# Designing a minibinder against competence/damage-inducible protein A

An exposed phenylalanine on a helix is the most distinctive feature of this site: a greasy aromatic ring with a lysine nearby, next to a strand that offers an isoleucine and free backbone groups. Acidic residues and arginines lie around them, so a binder meets oil, charge and backbone within one small area.

The target is competence/damage-inducible protein A from unclassified Paracoccaceae, and the sequence shown may be only one domain of it. The binder is a 74-residue minibinder. Structures and binding changes here are all computed, the latter from how a structure prediction model rates each variant's interface; nothing has been measured.

Target sequence: MEQPNASMLIIGDELLSGRTQDTNMYYLANELTEVGINLSEARFIRDDTATIVANIVELSTRFDYLFTSGGIGPTHDDITTDCVAQAFGKQVTIRSDAFKILKKYYDEKGIELNEARLRMARIPETADLIENSISGAPGYIIENVYVMAGVPKIFQSMLKTILPKLKKGSPTLSRSVKLHKGEGDIALELEQIVREFSKLNFGSYPFNEKGVHGTNIVIRGKDNKLMIKAEEKVRTLA

Starting binder sequence: MTAIFKASDGEKYEGELIDTIDYVDINGNPKKLETYKLKDKNIVITIDTSGDKPKVFLTSGYDESVKFELISKD

Computed backbone of the complex, before any changes:
Amino acid sequence: MEQPNASMLIIGDELLSGRTQDTNMYYLANELTEVGINLSEARFIRDDTATIVANIVELSTRFDYLFTSGGIGPTHDDITTDCVAQAFGKQVTIRSDAFKILKKYYDEKGIELNEARLRMARIPETADLIENSISGAPGYIIENVYVMAGVPKIFQSMLKTILPKLKKGSPTLSRSVKLHKGEGDIALELEQIVREFSKLNFGSYPFNEKGVHGTNIVIRGKDNKLMIKAEEKVRTLA
Amino acid sequence: MTAIFKASDGEKYEGELIDTIDYVDINGNPKKLETYKLKDKNIVITIDTSGDKPKVFLTSGYDESVKFELISKD
């Protein structure tokens, strides 16, 4: 079986305004790569109903997995759950299972489970819950959509609980060669190597280290013996 | 159990009780949430029946600009 493909929606006006730096896409990409899942597309979008619904419908259809980050907090601006429910034609209720989790969490802290906090117990029908060991409010899974919090520690906690359950592929191996030549100086010879090793993927990334210009060639594939041969060929371009 | 809700546009809707959550708040006061599904609609309304008058707490599946009021329940 080929590697599963995933996509990500990162939802938040604060990210698009530059007020908050996103770290969740980076974290997700690293974790998925380790287990042989390709993160093929990531989108940063506004807290806008039409935009969120359209992206959920498109991405959940095109990819094996869709992960979302943000918009499930306690405020009126947290609209992700309503958008997910709309995309799948599901009802949203305060579910007894999510309610019990939140009630227990807030009772242990001596904090009132007020109206705003109760909004975090709103879960689409048929969804499975994702445990939140940090702050209690669960994420959830509906079909192939994994809905998680935007706060990095909570996002990471949620992802750790679901990763073991995902269908995985073989890891893609990676090798890199730094050449102290510009891309234009090696392009023709590199093209010949790429054609010779057509089962491998080659990326060309210029760099500047302490005033020395060069090109980092990254080789990706599943056949380690073939990759070693390709690396040797690329090193001859030095 | 059934209930009648009136939307801010004047329309009335019958809802059927689908869930109840009974709990005690941090101060020891009993609280009750009742959830109704409107007949032939994909709209769910949760009411807080804890206070002097039942209060619509949450509506799902509807435009936020429309407010609902509980008119009666069994």

In the starting model, the binder's strand 2 covers the target's helix. Binder Ile21 rests against target Ile94 and Phe99, and binder Tyr23 lies on Phe99 and Lys103. The backbone of binder Val24 hydrogen-bonds to Lys103, while binder Ile26 touches the loop at Gly110, Ile111 and Glu112.

Strands 3, 4 and 5 face the target's strand and second helix. Binder Lys37 hydrogen-bonds to Gln91, and Val44 contacts Gln91 and Thr93. Binder Phe57 sits among Ile94, Glu115 and Leu118, Leu58 touches Ile94 and Arg122, and Ser60 hydrogen-bonds to Arg122 and to the backbone of Val92. This design is the first parent.

## Trial 1: valine 44 to leucine

The mutation of valine 44 to leucine, on strand 4, is predicted to be harmful, and the parent stays. Both side chains touch the same target residues, Gln91 and Thr93, so the contacts don't explain the fall. Perhaps the larger leucine simply fits less well.

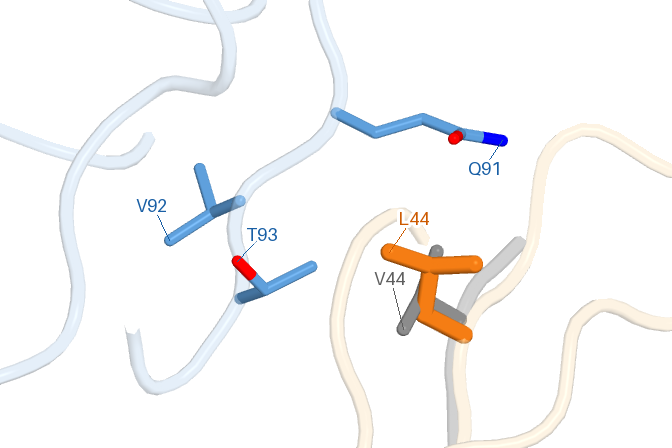
Binder valine 44 (gray) changed to leucine (orange), near target residues Gln91, Val92 and Thr93 (blue). Each close-up shows one of several predicted models, with close polar atoms joined by dashes; the text counts only contacts that most of the models share.

## Trial 2: threonine 35 to glutamine and phenylalanine 57 to tryptophan

Threonine 35 to glutamine, on strand 3, and phenylalanine 57 to tryptophan, on strand 5, are together predicted to be very helpful, and the double mutant becomes the parent. Thr35 has only marginal contact with target Thr93, whereas Gln35 hydrogen-bonds to the backbone of Ile94 and lies against that residue. Trp57 keeps Phe57's contacts with Glu115 and Leu118 but gives up Ile94.

Nearby, binder Leu33 now reaches Leu118, and Thr59 gains Thr93 and a backbone hydrogen bond to Arg122; Val44 and Leu58 lose contacts. A longer polar side chain and a larger aromatic one both plausibly help, but the trial can't divide the credit.

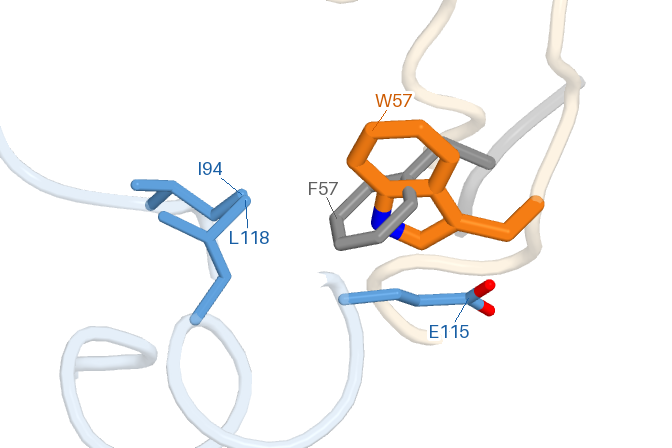
Binder phenylalanine 57 changed to tryptophan, with target residues Ile94, Glu115 and Leu118.

## Trial 3: isoleucine 21 to glutamine and threonine 46 to aspartate

With isoleucine 21 to glutamine on strand 2 and threonine 46 to aspartate on strand 4, predicted affinity falls steeply, so the parent is kept. In the parent, Ile21 covers target Ile94 and Phe99, while Thr46 only grazes Ile94. The model no longer places the variant reliably, which leaves no new contacts to read. Both mutations put a more polar group near greasy Ile94, a likely cost, though the pair doesn't show which one matters more.

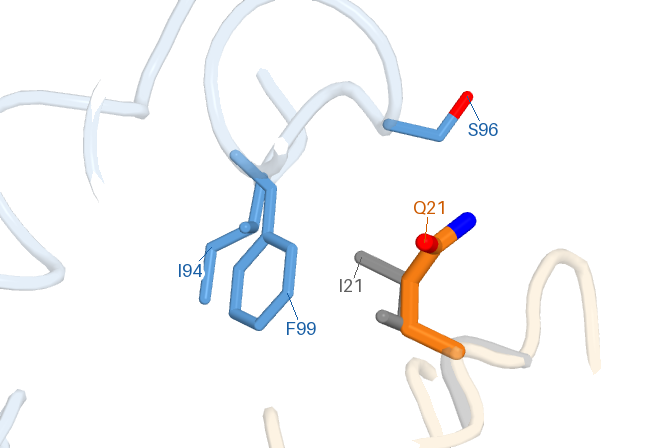
Binder isoleucine 21 changed to glutamine, laid onto the earlier design's pose, with target residues Ile94, Ser96 and Phe99.

## Trial 4: glutamate 64 to tyrosine

The single mutation of glutamate 64 to tyrosine, in a loop near the binder's C-terminus, is predicted to be helpful, and it joins the parent. Glu64 forms a salt bridge with target Arg119 but also sits close to Asp82, which carries the same negative charge. Tyr64 gives up the salt bridge, hydrogen-bonds to both Asp82 and Arg122, and lies against Asp82. Relief from the repulsion probably contributes.

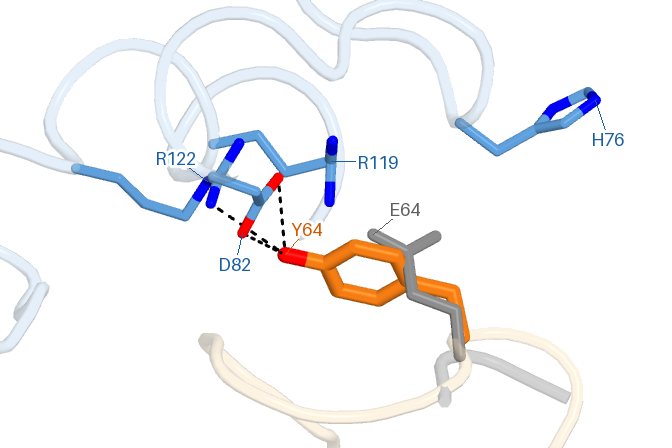
Binder glutamate 64 changed to tyrosine, with target residues His76, Asp82, Arg119 and Arg122.

## Trial 5: tyrosine 62 to phenylalanine

Tyrosine 62 to phenylalanine, in the same loop, is predicted to be harmless, with no real change in affinity, and the parent remains. Tyr62 has no lasting contact with the target. Phe62 touches Thr49, Asp82, Cys83 and Gln86, yet this brings no predicted gain. Much of that surface is polar, which may be why a greasy ring earns little there.

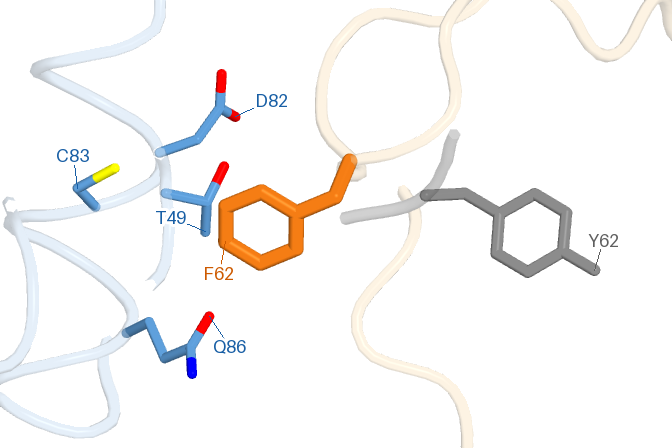
Binder tyrosine 62 changed to phenylalanine, with target residues Thr49, Asp82, Cys83 and Gln86.

## Trial 6: tyrosine 23 to glutamine

Replacing tyrosine 23 with glutamine, on strand 2, is predicted to be severely harmful; the parent is unchanged. Tyr23 covers target Phe99 and Lys103 in the parent, but the variant has no dependable placement. Glutamine has no aromatic ring to set against Phe99, and that loss is the likeliest reason.

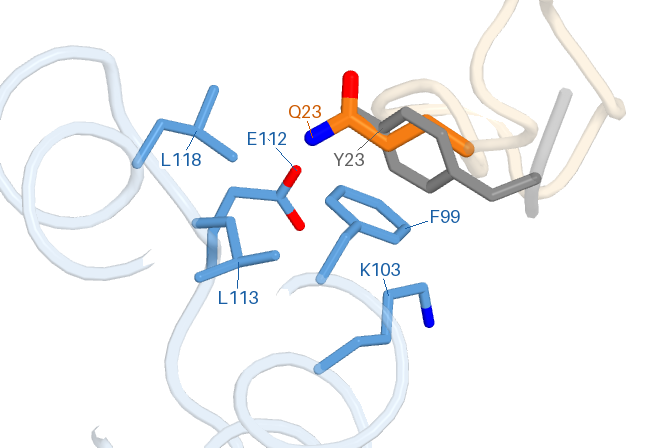
Binder tyrosine 23 changed to glutamine, laid onto the earlier design's pose, with target residues Phe99, Lys103, Glu112, Leu113 and Leu118.

## Trial 7: serine 60 to alanine and tyrosine 62 to phenylalanine

Serine 60 to alanine, on strand 5, combined with tyrosine 62 to phenylalanine, leaves predicted affinity about level, and the parent stays. Ala60 still touches target Val92 but can't make Ser60's hydrogen bond to that residue's backbone. Phe62 makes the same contacts as in trial 5, where it is neutral alone.

Around them, Thr59 gains Ile94, Gly61 gains a backbone hydrogen bond to Asp82, and Val44 loses Thr93. These small shifts may offset the lost bond.

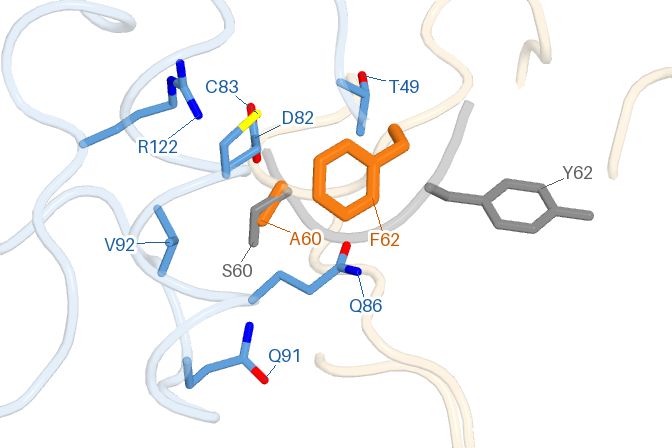
Binder serine 60 changed to alanine and tyrosine 62 to phenylalanine, with target residues Thr49, Asp82, Cys83, Gln86, Gln91, Val92 and Arg122.

## Trial 8: asparagine 42 to tyrosine and glycine 61 to lysine

Asparagine 42 to tyrosine and glycine 61 to lysine, both in loops, are together predicted to be very harmful, and neither is carried forward. Asn42 hydrogen-bonds to the backbone of target Lys90, and Gly61 makes slight contact with Asp82. The variant's pose is too uncertain to show what replaces them. Losing the asparagine's bond may hurt, but the lysine could be equally to blame.

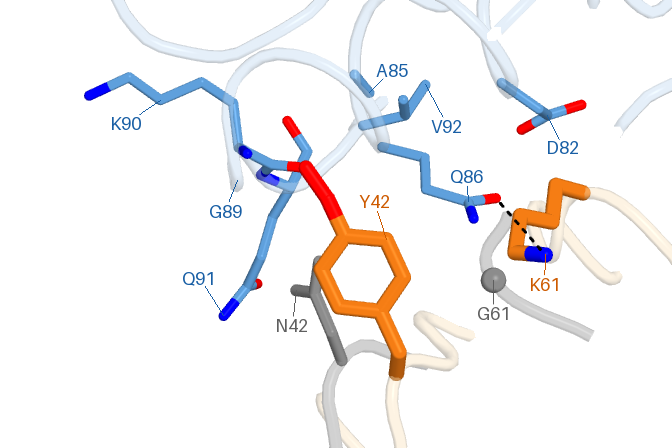
Binder asparagine 42 changed to tyrosine and glycine 61 to lysine, with target residues Asp82, Ala85, Gln86, Gly89, Lys90, Gln91 and Val92.

## Trial 9: asparagine 42 to tyrosine and serine 60 to aspartate

Asparagine 42 to tyrosine with serine 60 to aspartate is predicted to be harmful, so the parent holds. Tyr42 has no lasting target contact, and the bond to Lys90 is gone. Asp60 keeps Ser60's hydrogen bond to the backbone of Val92 and its contact there, but brings a negative charge close to target Asp82. Repulsion and the lost bond are both plausible causes, and the trial doesn't separate them.

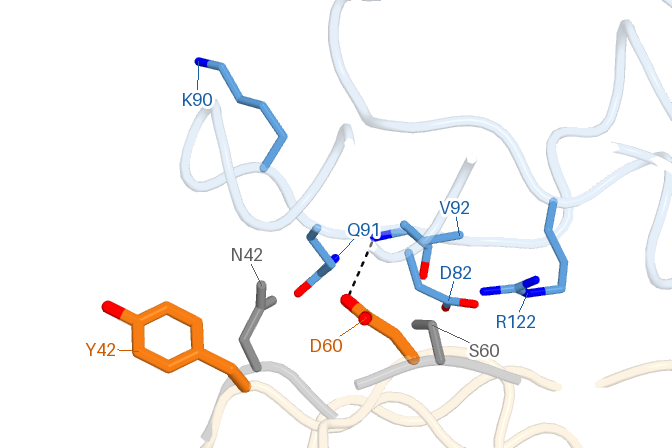
Binder serine 60 changed to aspartate and asparagine 42 to tyrosine, with target residues Asp82, Lys90, Gln91, Val92 and Arg122.

## Trial 10: isoleucine 26 to lysine and tyrosine 64 to histidine

With isoleucine 26 to lysine and tyrosine 64 to histidine, both in loops, predicted affinity falls, and the parent is retained. Ile26 touches target Ile111 and Glu112 and makes a backbone hydrogen bond to Glu112; Lys26 keeps only a faint contact with Gly110. His64 loses the hydrogen bonds to Asp82 and Arg122 and leans on His76 instead. Lost contacts at both sites probably matter, in unknown proportion.

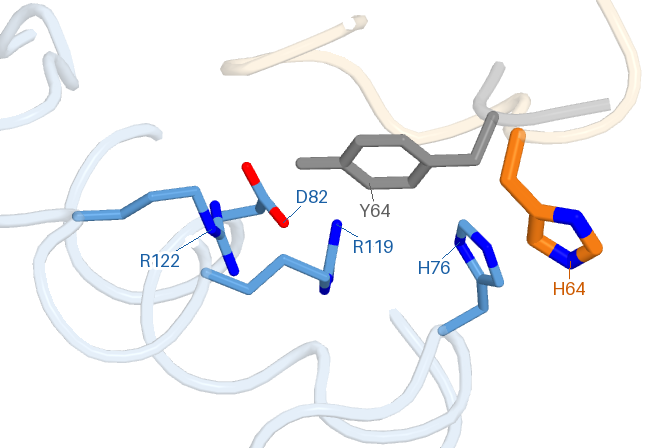
Binder tyrosine 64 changed to histidine, with target residues His76, Asp82, Arg119 and Arg122.

## Trial 11: threonine 46 to aspartate

Alone, threonine 46 to aspartate on strand 4 is predicted to be severely harmful, and the parent doesn't change. Thr46 makes only slight contact with target Ile94, yet the variant has no trustworthy pose. A charge beside a greasy residue is a likely problem. This mutation is therefore enough to account for a large loss in trial 3, which leaves glutamine 21 unjudged there.

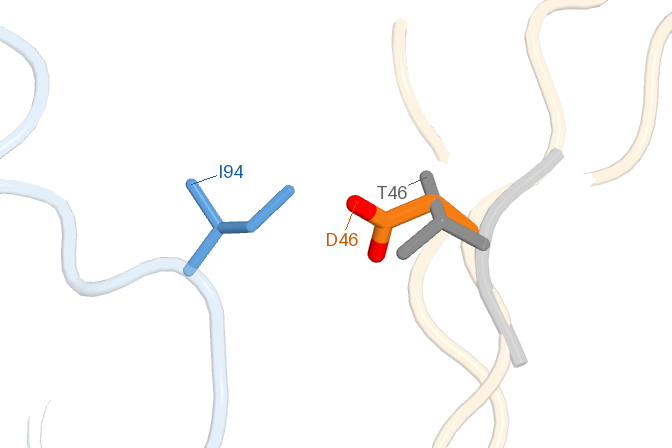
Binder threonine 46 changed to aspartate, laid onto the earlier design's pose, with target residue Ile94.

## Trial 12: aspartate 19 to glycine and isoleucine 21 to alanine

Aspartate 19 to glycine and isoleucine 21 to alanine, both on strand 2, are together predicted to be very harmful, and the parent stays. Asp19 has little contact to lose, only a light touch on target Ile94. Ile21 covers Ile94, Ser96 and Phe99, and Ala21 reaches none of them steadily. The smaller side chain probably leaves the greasy patch uncovered, although glycine 19 may also contribute.

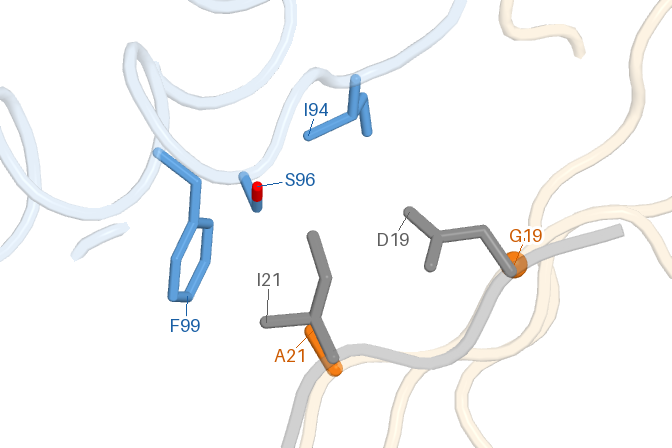
Binder isoleucine 21 changed to alanine and aspartate 19 to glycine, with target residues Ile94, Ser96 and Phe99.

## Trial 13: serine 60 to methionine

Serine 60 to methionine, on strand 5, is predicted to be harmless, and the parent is kept. Met60 loses the hydrogen bond to the backbone of target Val92 but touches both Gln91 and Val92. Its larger greasy surface may make up for the bond.

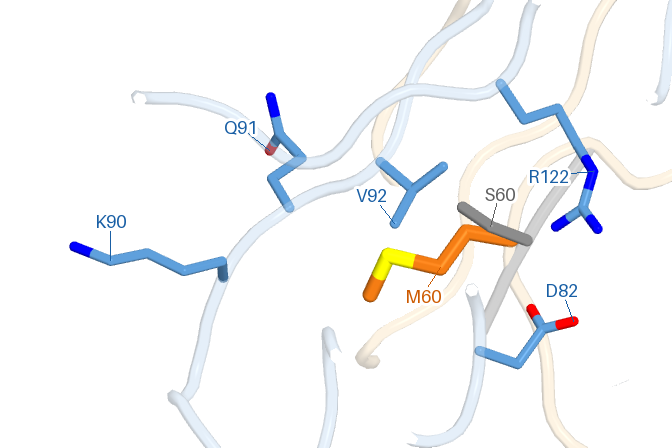
Binder serine 60 changed to methionine, with target residues Asp82, Lys90, Gln91, Val92 and Arg122.

## Trial 14: tyrosine 23 to aspartate

Tyrosine 23 to aspartate is predicted to be severely harmful, leaving the parent in place. Again the aromatic cover over target Phe99 and Lys103 is removed, and again the model finds no reliable pose. Aspartate's charge is opposite to that of Lys103, but this evidently doesn't make up for the missing ring.

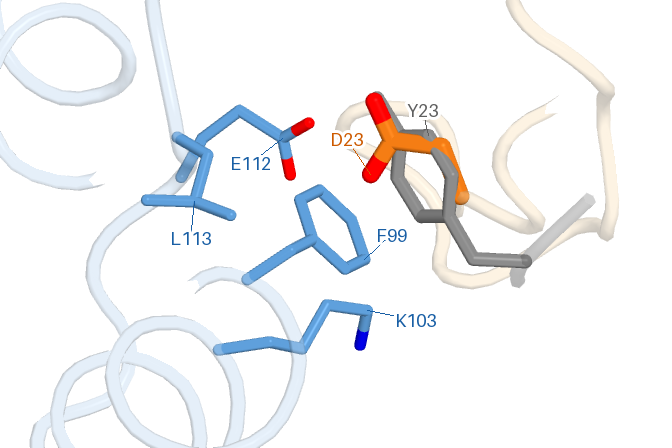
Binder tyrosine 23 changed to aspartate, laid onto the earlier design's pose, with target residues Phe99, Lys103, Glu112 and Leu113.

## Trial 15: valine 24 to glutamate

Valine 24 to glutamate, one position along strand 2, is predicted to be harmless, and the parent remains. Position 24 meets the target through its backbone, which hydrogen-bonds to Lys103 before and after the mutation. Since neither side chain contacts the target, a change of character there probably matters little.

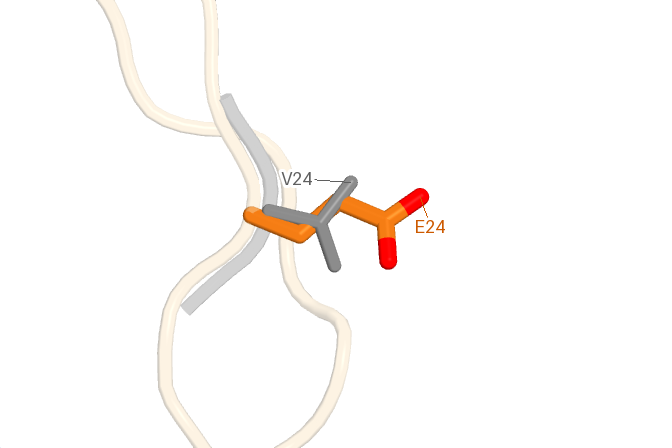
Binder valine 24 changed to glutamate, with no target residue close enough to be drawn.

## Trial 16: glycine 61 to tyrosine and tyrosine 64 to asparagine

Glycine 61 to tyrosine with tyrosine 64 to asparagine is predicted to be harmful, and the parent stands. Tyr61 only skims target Asp82 and Arg122. Asn64 has no steady contact, so the hydrogen bonds from Tyr64 to those same two residues disappear. That loss is the likelier cause, though tyrosine 61 isn't tested alone.

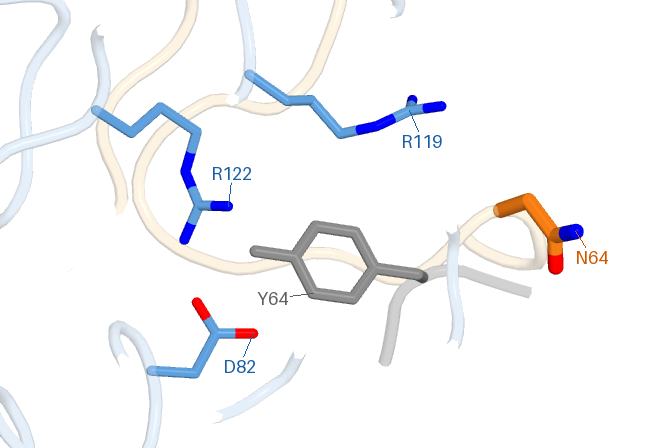
Binder tyrosine 64 changed to asparagine, with target residues Asp82, Arg119 and Arg122.

## Trial 17: isoleucine 18 to phenylalanine and glutamine 35 to histidine

Isoleucine 18 to phenylalanine, on strand 2, and glutamine 35 to histidine, on strand 3, are together predicted to be very harmful, so the parent is unchanged. His35 keeps the hydrogen bond to the backbone of target Ile94, and Phe18 gains contact with Thr93. Ser60 loses its bond to Val92, a loss that is harmless in trial 13. The contacts don't explain so large a fall.

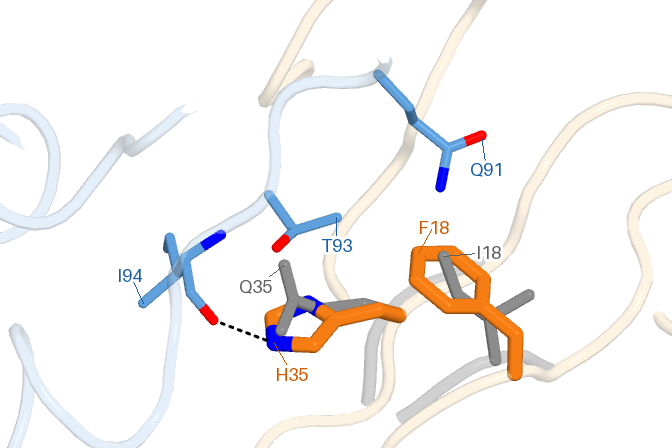
Binder glutamine 35 changed to histidine and isoleucine 18 to phenylalanine, with target residues Gln91, Thr93 and Ile94.

## The final design

The best design overall is the parent formed in trial 4, carrying glutamine 35, tryptophan 57 and tyrosine 64. Its predicted affinity is far above the start's, and its modelled interface is confident.

Final binder sequence: MTAIFKASDGEKYEGELIDTIDYVDINGNPKKLEQYKLKDKNIVITIDTSGDKPKVWLTSGYDYSVKFELISKD

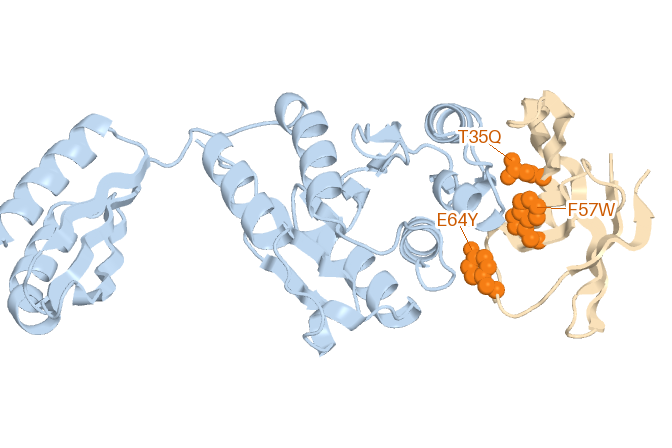
The whole final complex, with the target in pale blue, the binder in pale orange and the side chains that differ from the start as orange spheres.

## What this target wants from a binder

The predictions favor an aromatic side chain at binder position 23, over target Phe99 and Lys103: glutamine and aspartate both fail there. Position 21 appears to want a sizeable greasy residue against Ile94 and Phe99, though each replacement was tested alongside another mutation. Close by, position 46 should stay free of negative charge.

On the other side of the site, tryptophan 57 against Glu115 and Leu118 and glutamine 35 at the backbone of Ile94 are favored as a pair. Position 64 favors tyrosine, which hydrogen-bonds to Asp82 and Arg122; glutamate is worse there, and histidine and asparagine are worse in combination with other changes. Valine suits position 44 better than leucine. Keeping asparagine 42 and isoleucine 26 looks prudent, but neither is tested alone.

Some positions are forgiving. Position 60 accepts serine or methionine, and alanine when paired with phenylalanine 62, while aspartate near Asp82 looks risky. Position 24 works through its backbone and tolerates glutamate. The broad lesson is to cover the greasy patch, satisfy the exposed backbone and arginine, and keep negative charge away from Asp82 and Ile94.